The target is a VOC domain-containing protein from the Terrabacteria group.

Target sequence: MALDVAMITVDCTDPDMLADWWANAVGGDVNAVAPGEFVMVTRQGAPALGFQRVPDPTPGKNKVHLDLHTPDKEAEVARLVGLGARETGRHSFGPDFDWVVLADPEGNAFCVAGG

Starting nanobody, numbered sequentially along its chain: EVQLVESGGGLVQPGGSLRLSCAASGFTFKGFDLIHWVRRAPGKGEELVARIFLFNGFTYYADSVKGRFTISADISKNTAYLQMNSLRVEDTAVYYCAREDISSNKTSFNDDSIHWGQGTLVTVSS

Co-folded model of the target and the binder:
Amino acid sequence: MALDVAMITVDCTDPDMLADWWANAVGGDVNAVAPGEFVMVTRQGAPALGFQRVPDPTPGKNKVHLDLHTPDKEAEVARLVGLGARETGRHSFGPDFDWVVLADPEGNAFCVAGG
Amino acid sequence: EVQLVESGGGLVQPGGSLRLSCAASGFTFKGFDLIHWVRRAPGKGEELVARIFLFNGFTYYADSVKGRFTISADISKNTAYLQMNSLRVEDTAVYYCAREDISSNKTSFNDDSIHWGQGTLVTVSS
Repeated sequence: MALDVAMITVDCTDPDMLADWWANAVGGDVNAVAPGEFVMVTRQGAPALGFQRVPDPTPGKNKVHLDLHTPDKEAEVARLVGLGARETGRHSFGPDFDWVVLADPEGNAFCVAGG
Repeated sequence: EVQLVESGGGLVQPGGSLRLSCAASGFTFKGFDLIHWVRRAPGKGEELVARIFLFNGFTYYADSVKGRFTISADISKNTAYLQMNSLRVEDTAVYYCAREDISSNKTSFNDDSIHWGQGTLVTVSS
């Protein structure tokens, strides 16, 4: 295997705010590499999340969609909504394959699934 | 055995230029390394001058040096650089480089996870 995913970078308007939000959401350390321009969130054993300020983030639904897993989906969804996420939908692909779609504070869609 | 060695300091006239080097030994610079240049002027505390994130090349500069100083790195030589142009008397200081690996969870930026060089003196004077 020649490639590993080292970091997933999200283009955004406010990298300081968005990085802090995601650090609270998934756990991690914030490093403001270039405050206001690029901030990184790191966790042991997972790809880093990067947040890069751009003048014109893509409008509408994000083209890359994070899928998160947790043992207790409903508890985590409630927690994330309390942090400022917005629940935007729920979907099912048969029994035991349910997920909740949320939006982060800049409107990026992501999913939480349980199991 | 992990060392950072700064070089390139010296005496220079106002308006002149110097290039500082920070050569690493005992380890190889990696993509998630954050390289800092920090200076300490006589009678002053430490000031962050510049830093570079080696993974994507993002940089930060103190307002006091913006437009005059440029940080860079050459991974093949395991060396970081600070190009200092349009030097002023107030740039007189000991310049230190530091390396911080931000690839894992850590304690704080002032923790032992940051390796420092011993410094190189820059004197700007006629």

All structures and effects described here are computational predictions, judged at the binding interface, rather than measurements.

## Variant 1

Problem: What happens when the nanobody's CDR3 loop takes the mutation Ile102→Leu?

Solution: Predicted binding is essentially unchanged, and the starting design remains the parent sequence. Both side chains rest against target Asn31 and Met40, so this spot appears to accept either branching pattern. Binder Asn105 also settles against target Gln44, without evident benefit.

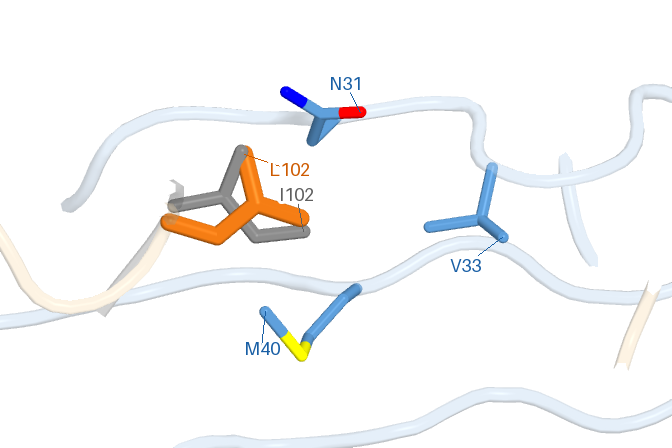
Ile102→Leu, with the old side chain in gray, the new one in orange, and target Asn31, Val33 and Met40 in blue. Here and below, any dashes link polar atoms that lie close in one sampled model; only those that persist from model to model count as bonds in the text.

## Variant 2

Problem: How does a smaller polar side chain in CDR3, Asn105→Ser, fare?

Solution: It scores about level with the parent sequence and is not kept. Asn105 only grazes target Gln44, whereas serine hydrogen-bonds to target Asp29. Such a bond may do little more than replace bonds to water.

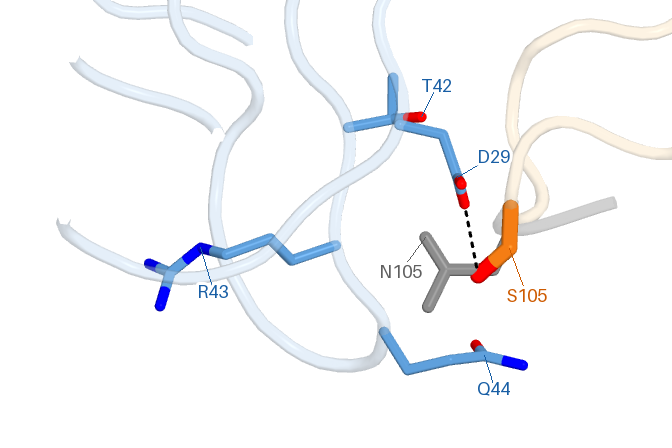
Asn105→Ser with target Asp29, Thr42, Arg43 and Gln44.

## Variant 3

Problem: What is the effect of Leu34→Ile in CDR1?

Solution: The mutation is expected to hurt and is dropped. Leu34 lies only lightly against target Asn31 and Val33, yet with isoleucine the nanobody cannot be placed reliably. These faint contacts do not explain the loss, though branching closer to the backbone could disturb the nanobody's own packing.

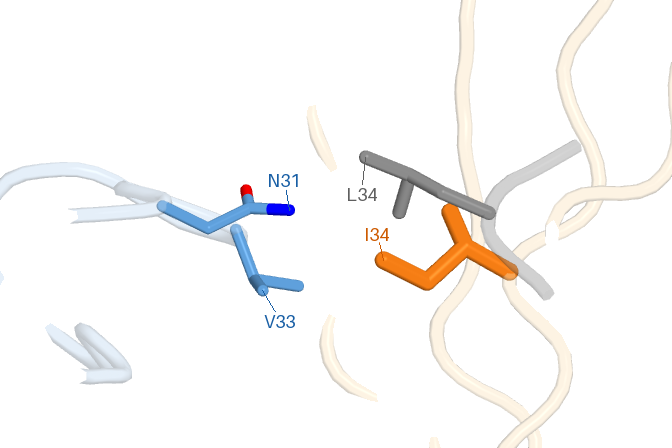
Leu34→Ile with target Asn31 and Val33.

## Variant 4

Problem: What follows from putting a proline into CDR3, Asn105→Pro?

Solution: Predicted binding is improved, and this variant becomes the parent sequence. Where asparagine merely brushes target Gln44, proline lies against target Asp29, Thr42, Arg43 and Gln44. Binder Leu34 also gains packing with target Val33. Proline restricts the backbone, so it may hold the loop in a shape that suits this surface, which serine would be less able to do.

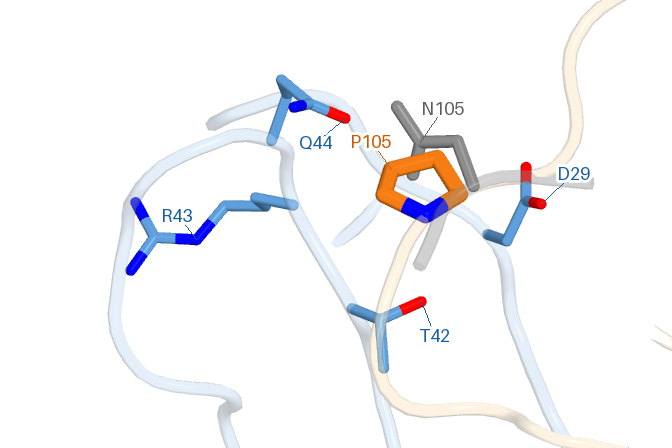
Asn105→Pro with target Asp29, Thr42, Arg43 and Gln44.

## Variant 5

Problem: How do Phe32→Ile in CDR1, Arg51→Lys in CDR2 and Glu100→Asn in CDR3 perform together?

Solution: The variant scores far below the parent sequence and is discarded. In the parent, Phe32 sits on target Ala6, Met40 and Ala48, Arg51 hydrogen-bonds to the backbone of target Ala32 and Val33, and Glu100 skims target Asn31. The variant gives no dependable complex. Losing the ring or the arginine's multiple hydrogen-bond donors could matter, but the three effects cannot be separated.

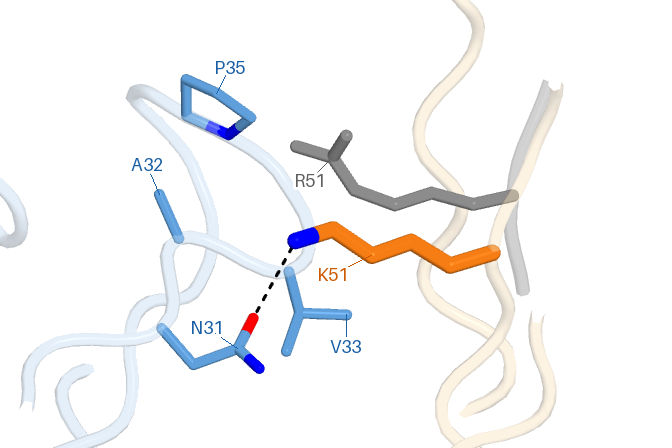
Arg51→Lys with target Asn31, Ala32, Val33 and Pro35.

## Variant 6

Problem: What comes of pairing Phe32→Tyr in CDR1 with Pro105→Leu in CDR3?

Solution: The pair is predicted to be severely damaging and is not kept. The binding arrangement becomes uncertain. Tyrosine would bring a hydroxyl to the nonpolar patch of target Ala6, Met40 and Ala48, while leucine removes the backbone restraint beside target Asp29 and Thr42 to Gln44. Either or both could be responsible.

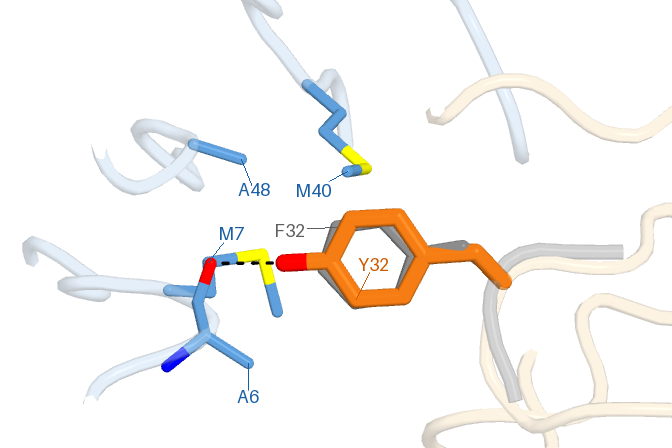
Phe32→Tyr with target Ala6, Met7, Met40 and Ala48.

## Variant 7

Problem: What does Phe32→Leu in CDR1 do on its own?

Solution: The variant is far less likely to bind, by the model, so Phe32 stays. Leucine is also hydrophobic, but no convincing complex emerges with it. This single mutation suggests that target Ala6, Met40 and Ala48 need more than an oily partner: the small alanines probably leave room that a broad, flat ring fills well.

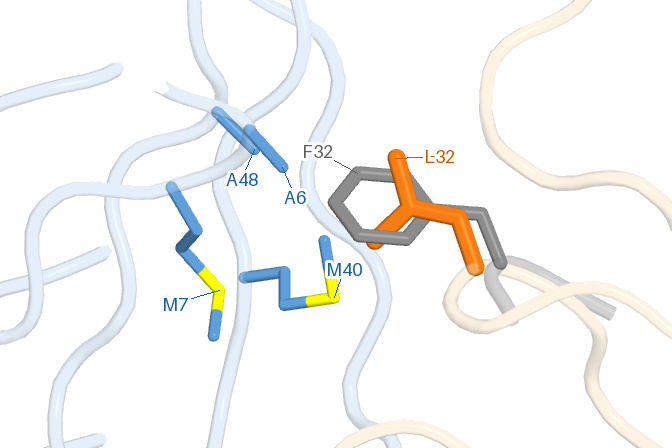
Phe32→Leu with target Ala6, Met7, Met40 and Ala48.

## Variant 8

Problem: How does the design respond to Phe58→Ile in CDR2?

Solution: The mutation is predicted to be tolerated, with no clear gain, and the parent sequence stands. Phenylalanine reaches target Glu37, Phe38 and Gln52, while isoleucine keeps only Phe38. The ring's contacts with the two polar residues therefore seem to add little.

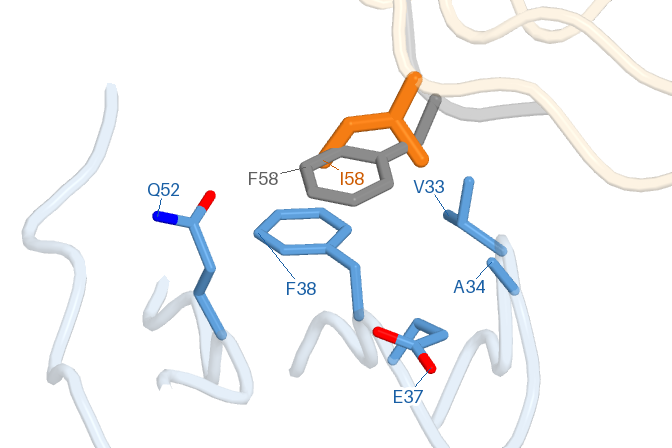
Phe58→Ile with target Val33, Ala34, Glu37, Phe38 and Gln52.

## Variant 9

Problem: What if Arg51→Met gives CDR2 a long but uncharged side chain?

Solution: Predicted binding is sharply reduced, and Arg51 is retained. Arginine bonds to the backbone of target Ala32 and Val33, both in a strand. Methionine's side chain cannot donate hydrogen bonds, and the variant has no well-defined position on the target. Those bonds plausibly anchor the nanobody, although the charge may also count.

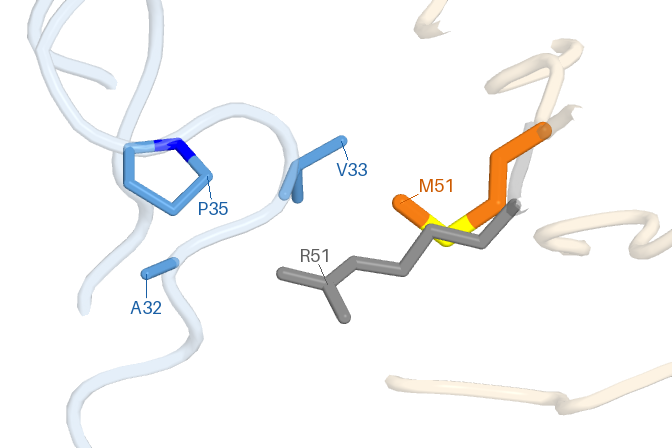
Arg51→Met with target Ala32, Val33 and Pro35.

## Variant 10

Problem: What results from two CDR2 mutations, Phe55→Arg and Phe58→Ile?

Solution: The combination scores below the parent sequence and is set aside. Its new contacts are too uncertain to read. Because Phe58→Ile alone is tolerated in this parent, Phe55→Arg is the likelier cause. Phe55 lies on target Ala6 and Met7, nonpolar residues that would offer a charged group little in exchange for lost water.

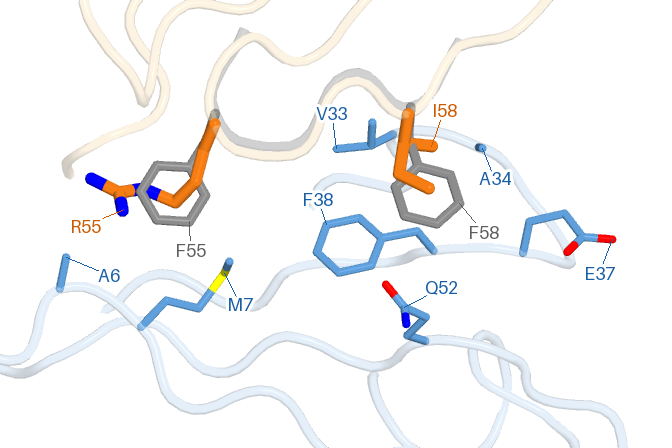
Phe55→Arg and Phe58→Ile with target residues including Ala6, Met7, Glu37, Phe38 and Gln52.

## Variant 11

Problem: How does Ile102→Leu fare alongside a second CDR3 mutation, Ser113→Arg?

Solution: The pair is expected to help, and both enter the parent sequence. Ser113 has no consistent partner, whereas arginine reaches target Asn31 with a hydrogen bond. Leu102 keeps the packing against target Asn31 and Met40 and adds a bond from its own backbone to target Thr42.

Other contacts shift too. Binder Lys106 now lies against target Asp29 and bonds to the backbone of target Val30. Binder Arg51 loses its bond to target Val33, and binder Pro105 loses its packing with target Asp29 and Thr42. Since Ile102→Leu alone is neutral in the starting design, Arg113 may drive the gain, but it is not tested separately.

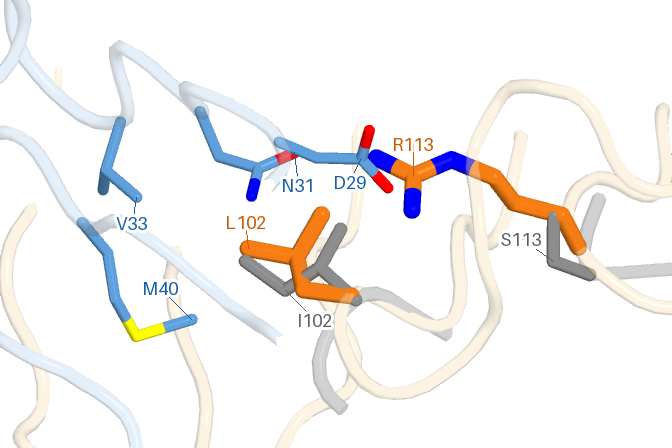
Ile102→Leu and Ser113→Arg with target Asp29, Asn31, Val33 and Met40.

## Variant 12

Problem: What does Phe58→Ile in CDR2 do in the current parent sequence?

Solution: This time the variant is more likely to bind, by the model, and Ile58 is carried forward. Phenylalanine contacts target Phe38 and Gln52, and isoleucine again keeps only Phe38. Meanwhile binder Arg51 regains its bond to the backbone of target Val33. The smaller side chain may let CDR2 settle into place, a benefit unavailable in variant 8, whose parent already has that bond.

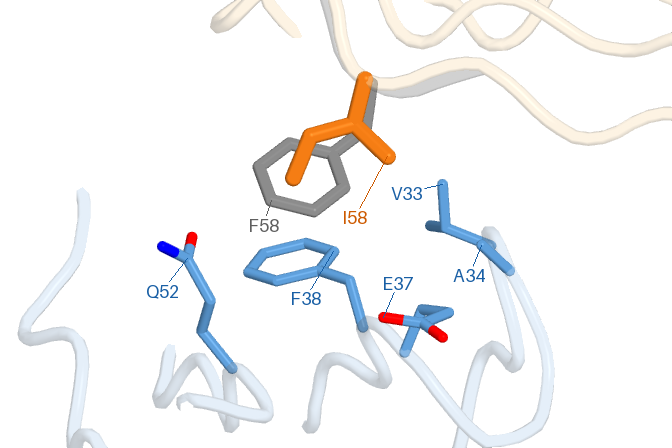
Phe58→Ile with target Val33, Ala34, Glu37, Phe38 and Gln52.

## Variant 13

Problem: What happens with Phe32→Leu in CDR1 plus Phe55→Ile and Ile58→Val in CDR2?

Solution: The set is predicted to be damaging and is not adopted. Leu32 holds target Met40 but loses Ala6 and Ala48, and Ile55 only grazes target Ala6 and Met7, where Phe55 packs. Val58 adds target Val33 to its contact with Phe38, binder Phe53 gains target Met7, and binder Lys106 bonds to target Asn31, yet these additions do not compensate. Variant 7 makes Phe32→Leu the leading suspect, though the others may contribute.

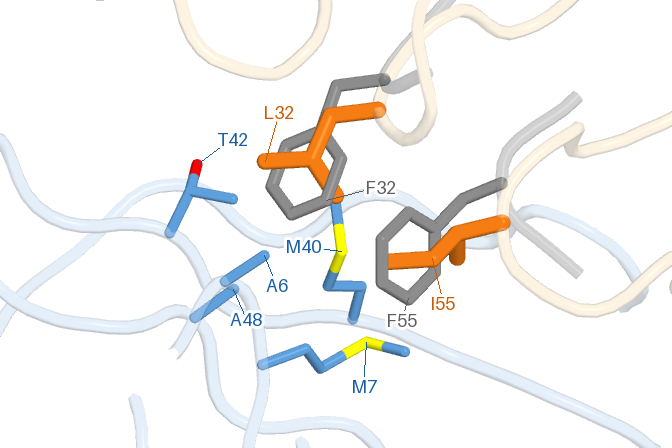
Phe32→Leu and Phe55→Ile with target Ala6, Met7, Met40, Thr42 and Ala48.

## Variant 14

Problem: How do Phe32→Asn in CDR1 and Lys106→Ser in CDR3 affect the design?

Solution: They are expected to hurt greatly, and neither is kept. No trustworthy complex is predicted. Small, polar asparagine seems a poor match for target Ala6, Met40 and Ala48. Lys106 packs against target Asp29, bonds to it through its own backbone, and reaches the backbone of target Val30, a span serine probably cannot cover. The blame cannot be divided between them.

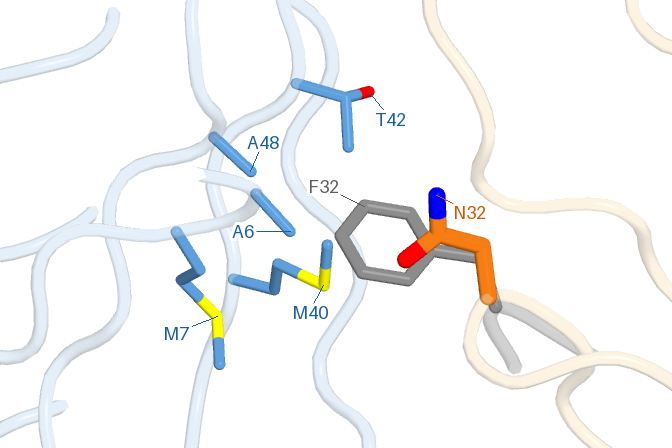
Phe32→Asn with target Ala6, Met7, Met40, Thr42 and Ala48.

## Variant 15

Problem: What is the effect of removing a methyl group in CDR3 through Thr107→Ser?

Solution: Predicted binding is about the same, and the parent sequence keeps Thr107. Neither side chain makes lasting contact with the target, which is consistent with the methyl group mattering little.

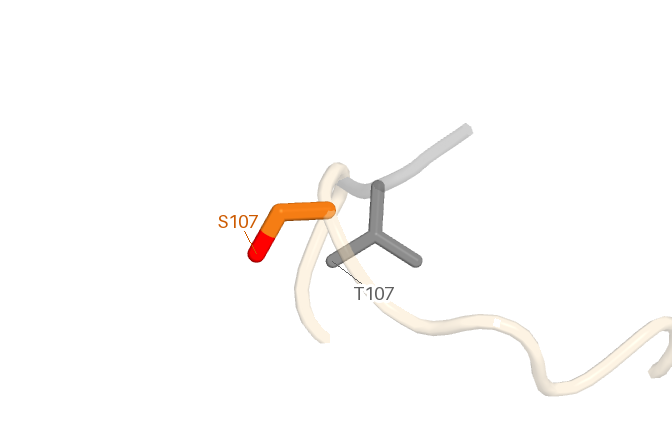
Thr107→Ser, with no target residue near enough to show.

## Variant 16

Problem: What comes of Phe53→Leu and Phe55→Ile in CDR2, together with Ser104→Val in CDR3?

Solution: The combination is predicted to be advantageous and becomes the parent sequence. Leu53 covers the same target residues as phenylalanine: Val33, Phe38 and Met40. Ile55 loosens the contact with target Ala6 and Met7, and Val104, like serine, just brushes target Asp29. Binder Phe32 gains packing against target Thr42, perhaps because a slimmer CDR2 lets it settle further. The contacts do not fully explain the gain, and no single mutation can take the credit.

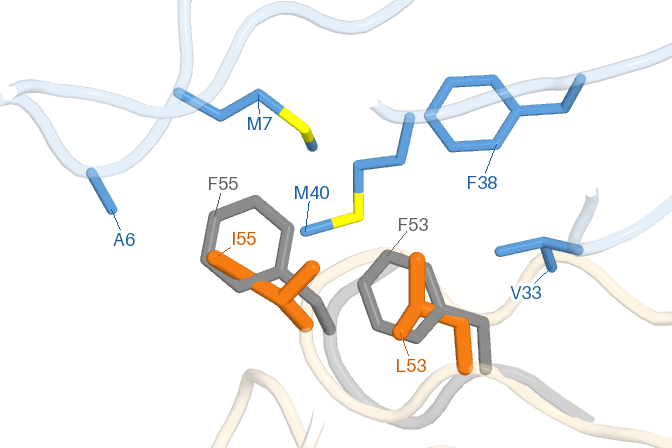
Phe53→Leu and Phe55→Ile with target Ala6, Met7, Val33, Phe38 and Met40.

## Variant 17

Problem: What does Ser103→Thr do in CDR3?

Solution: It scores on a par with the parent sequence and is not carried forward. Serine and threonine both make only glancing contact with target Gln44, so the extra methyl group seems to find nothing to fill.

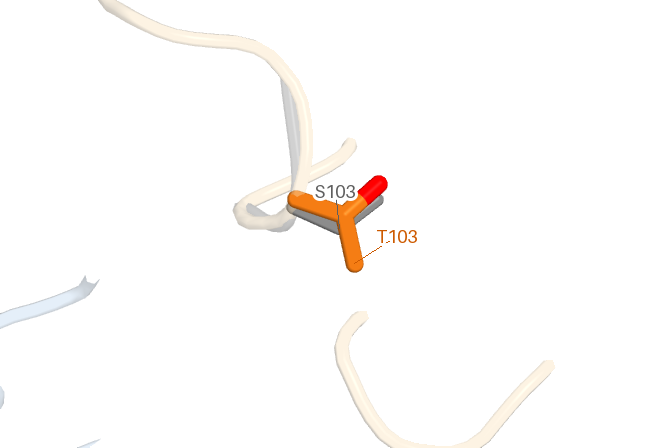
Ser103→Thr, with no target residue near enough to show.

## What the predictions favor

The best design is variant 16, which scores far above the starting nanobody and has a confidently predicted interface. It carries Phe53→Leu, Phe55→Ile, Phe58→Ile, Ile102→Leu, Ser104→Val, Asn105→Pro and Ser113→Arg.

Final sequence: EVQLVESGGGLVQPGGSLRLSCAASGFTFKGFDLIHWVRRAPGKGEELVARILLINGITYYADSVKGRFTISADISKNTAYLQMNSLRVEDTAVYYCAREDLSVPKTSFNDDRIHWGQGTLVTVSS

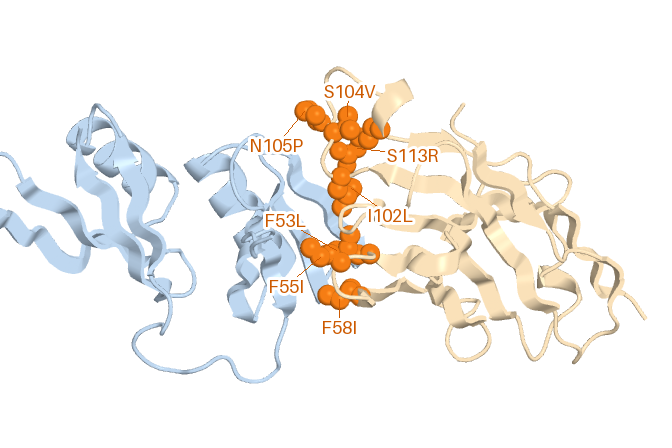
The final complex, with the target in pale blue, the nanobody in pale orange, and side chains that differ from the start as orange spheres.

The predictions favor hydrophobic cover over the target strands around Met40. Binder position 32 is best served by phenylalanine, which spans target Ala6, Met40, Thr42 and Ala48. Elsewhere aliphatic side chains suffice: binder Leu34, Leu53, Ile58 and Leu102 together cover target Val33, Phe38 and Met40. Binder Tyr60 rests on target Ala34 and Pro35, though its importance is untested.

They also favor long hydrogen-bond donors along the target strand from Asp29 to Val33. Binder Arg51, bonded to the backbone of target Ala32 and Val33, has the clearest support. Binder Lys106 engages target Asp29 and Val30, and binder Arg113 engages target Asn31. Proline is preferred at binder position 105, beside target Gln44, possibly for the shape it gives CDR3.

By the model, the binder changes to avoid are replacing Phe32, removing the donors of Arg51, putting isoleucine at position 34 and, probably, placing arginine at position 55 beside target Ala6 and Met7.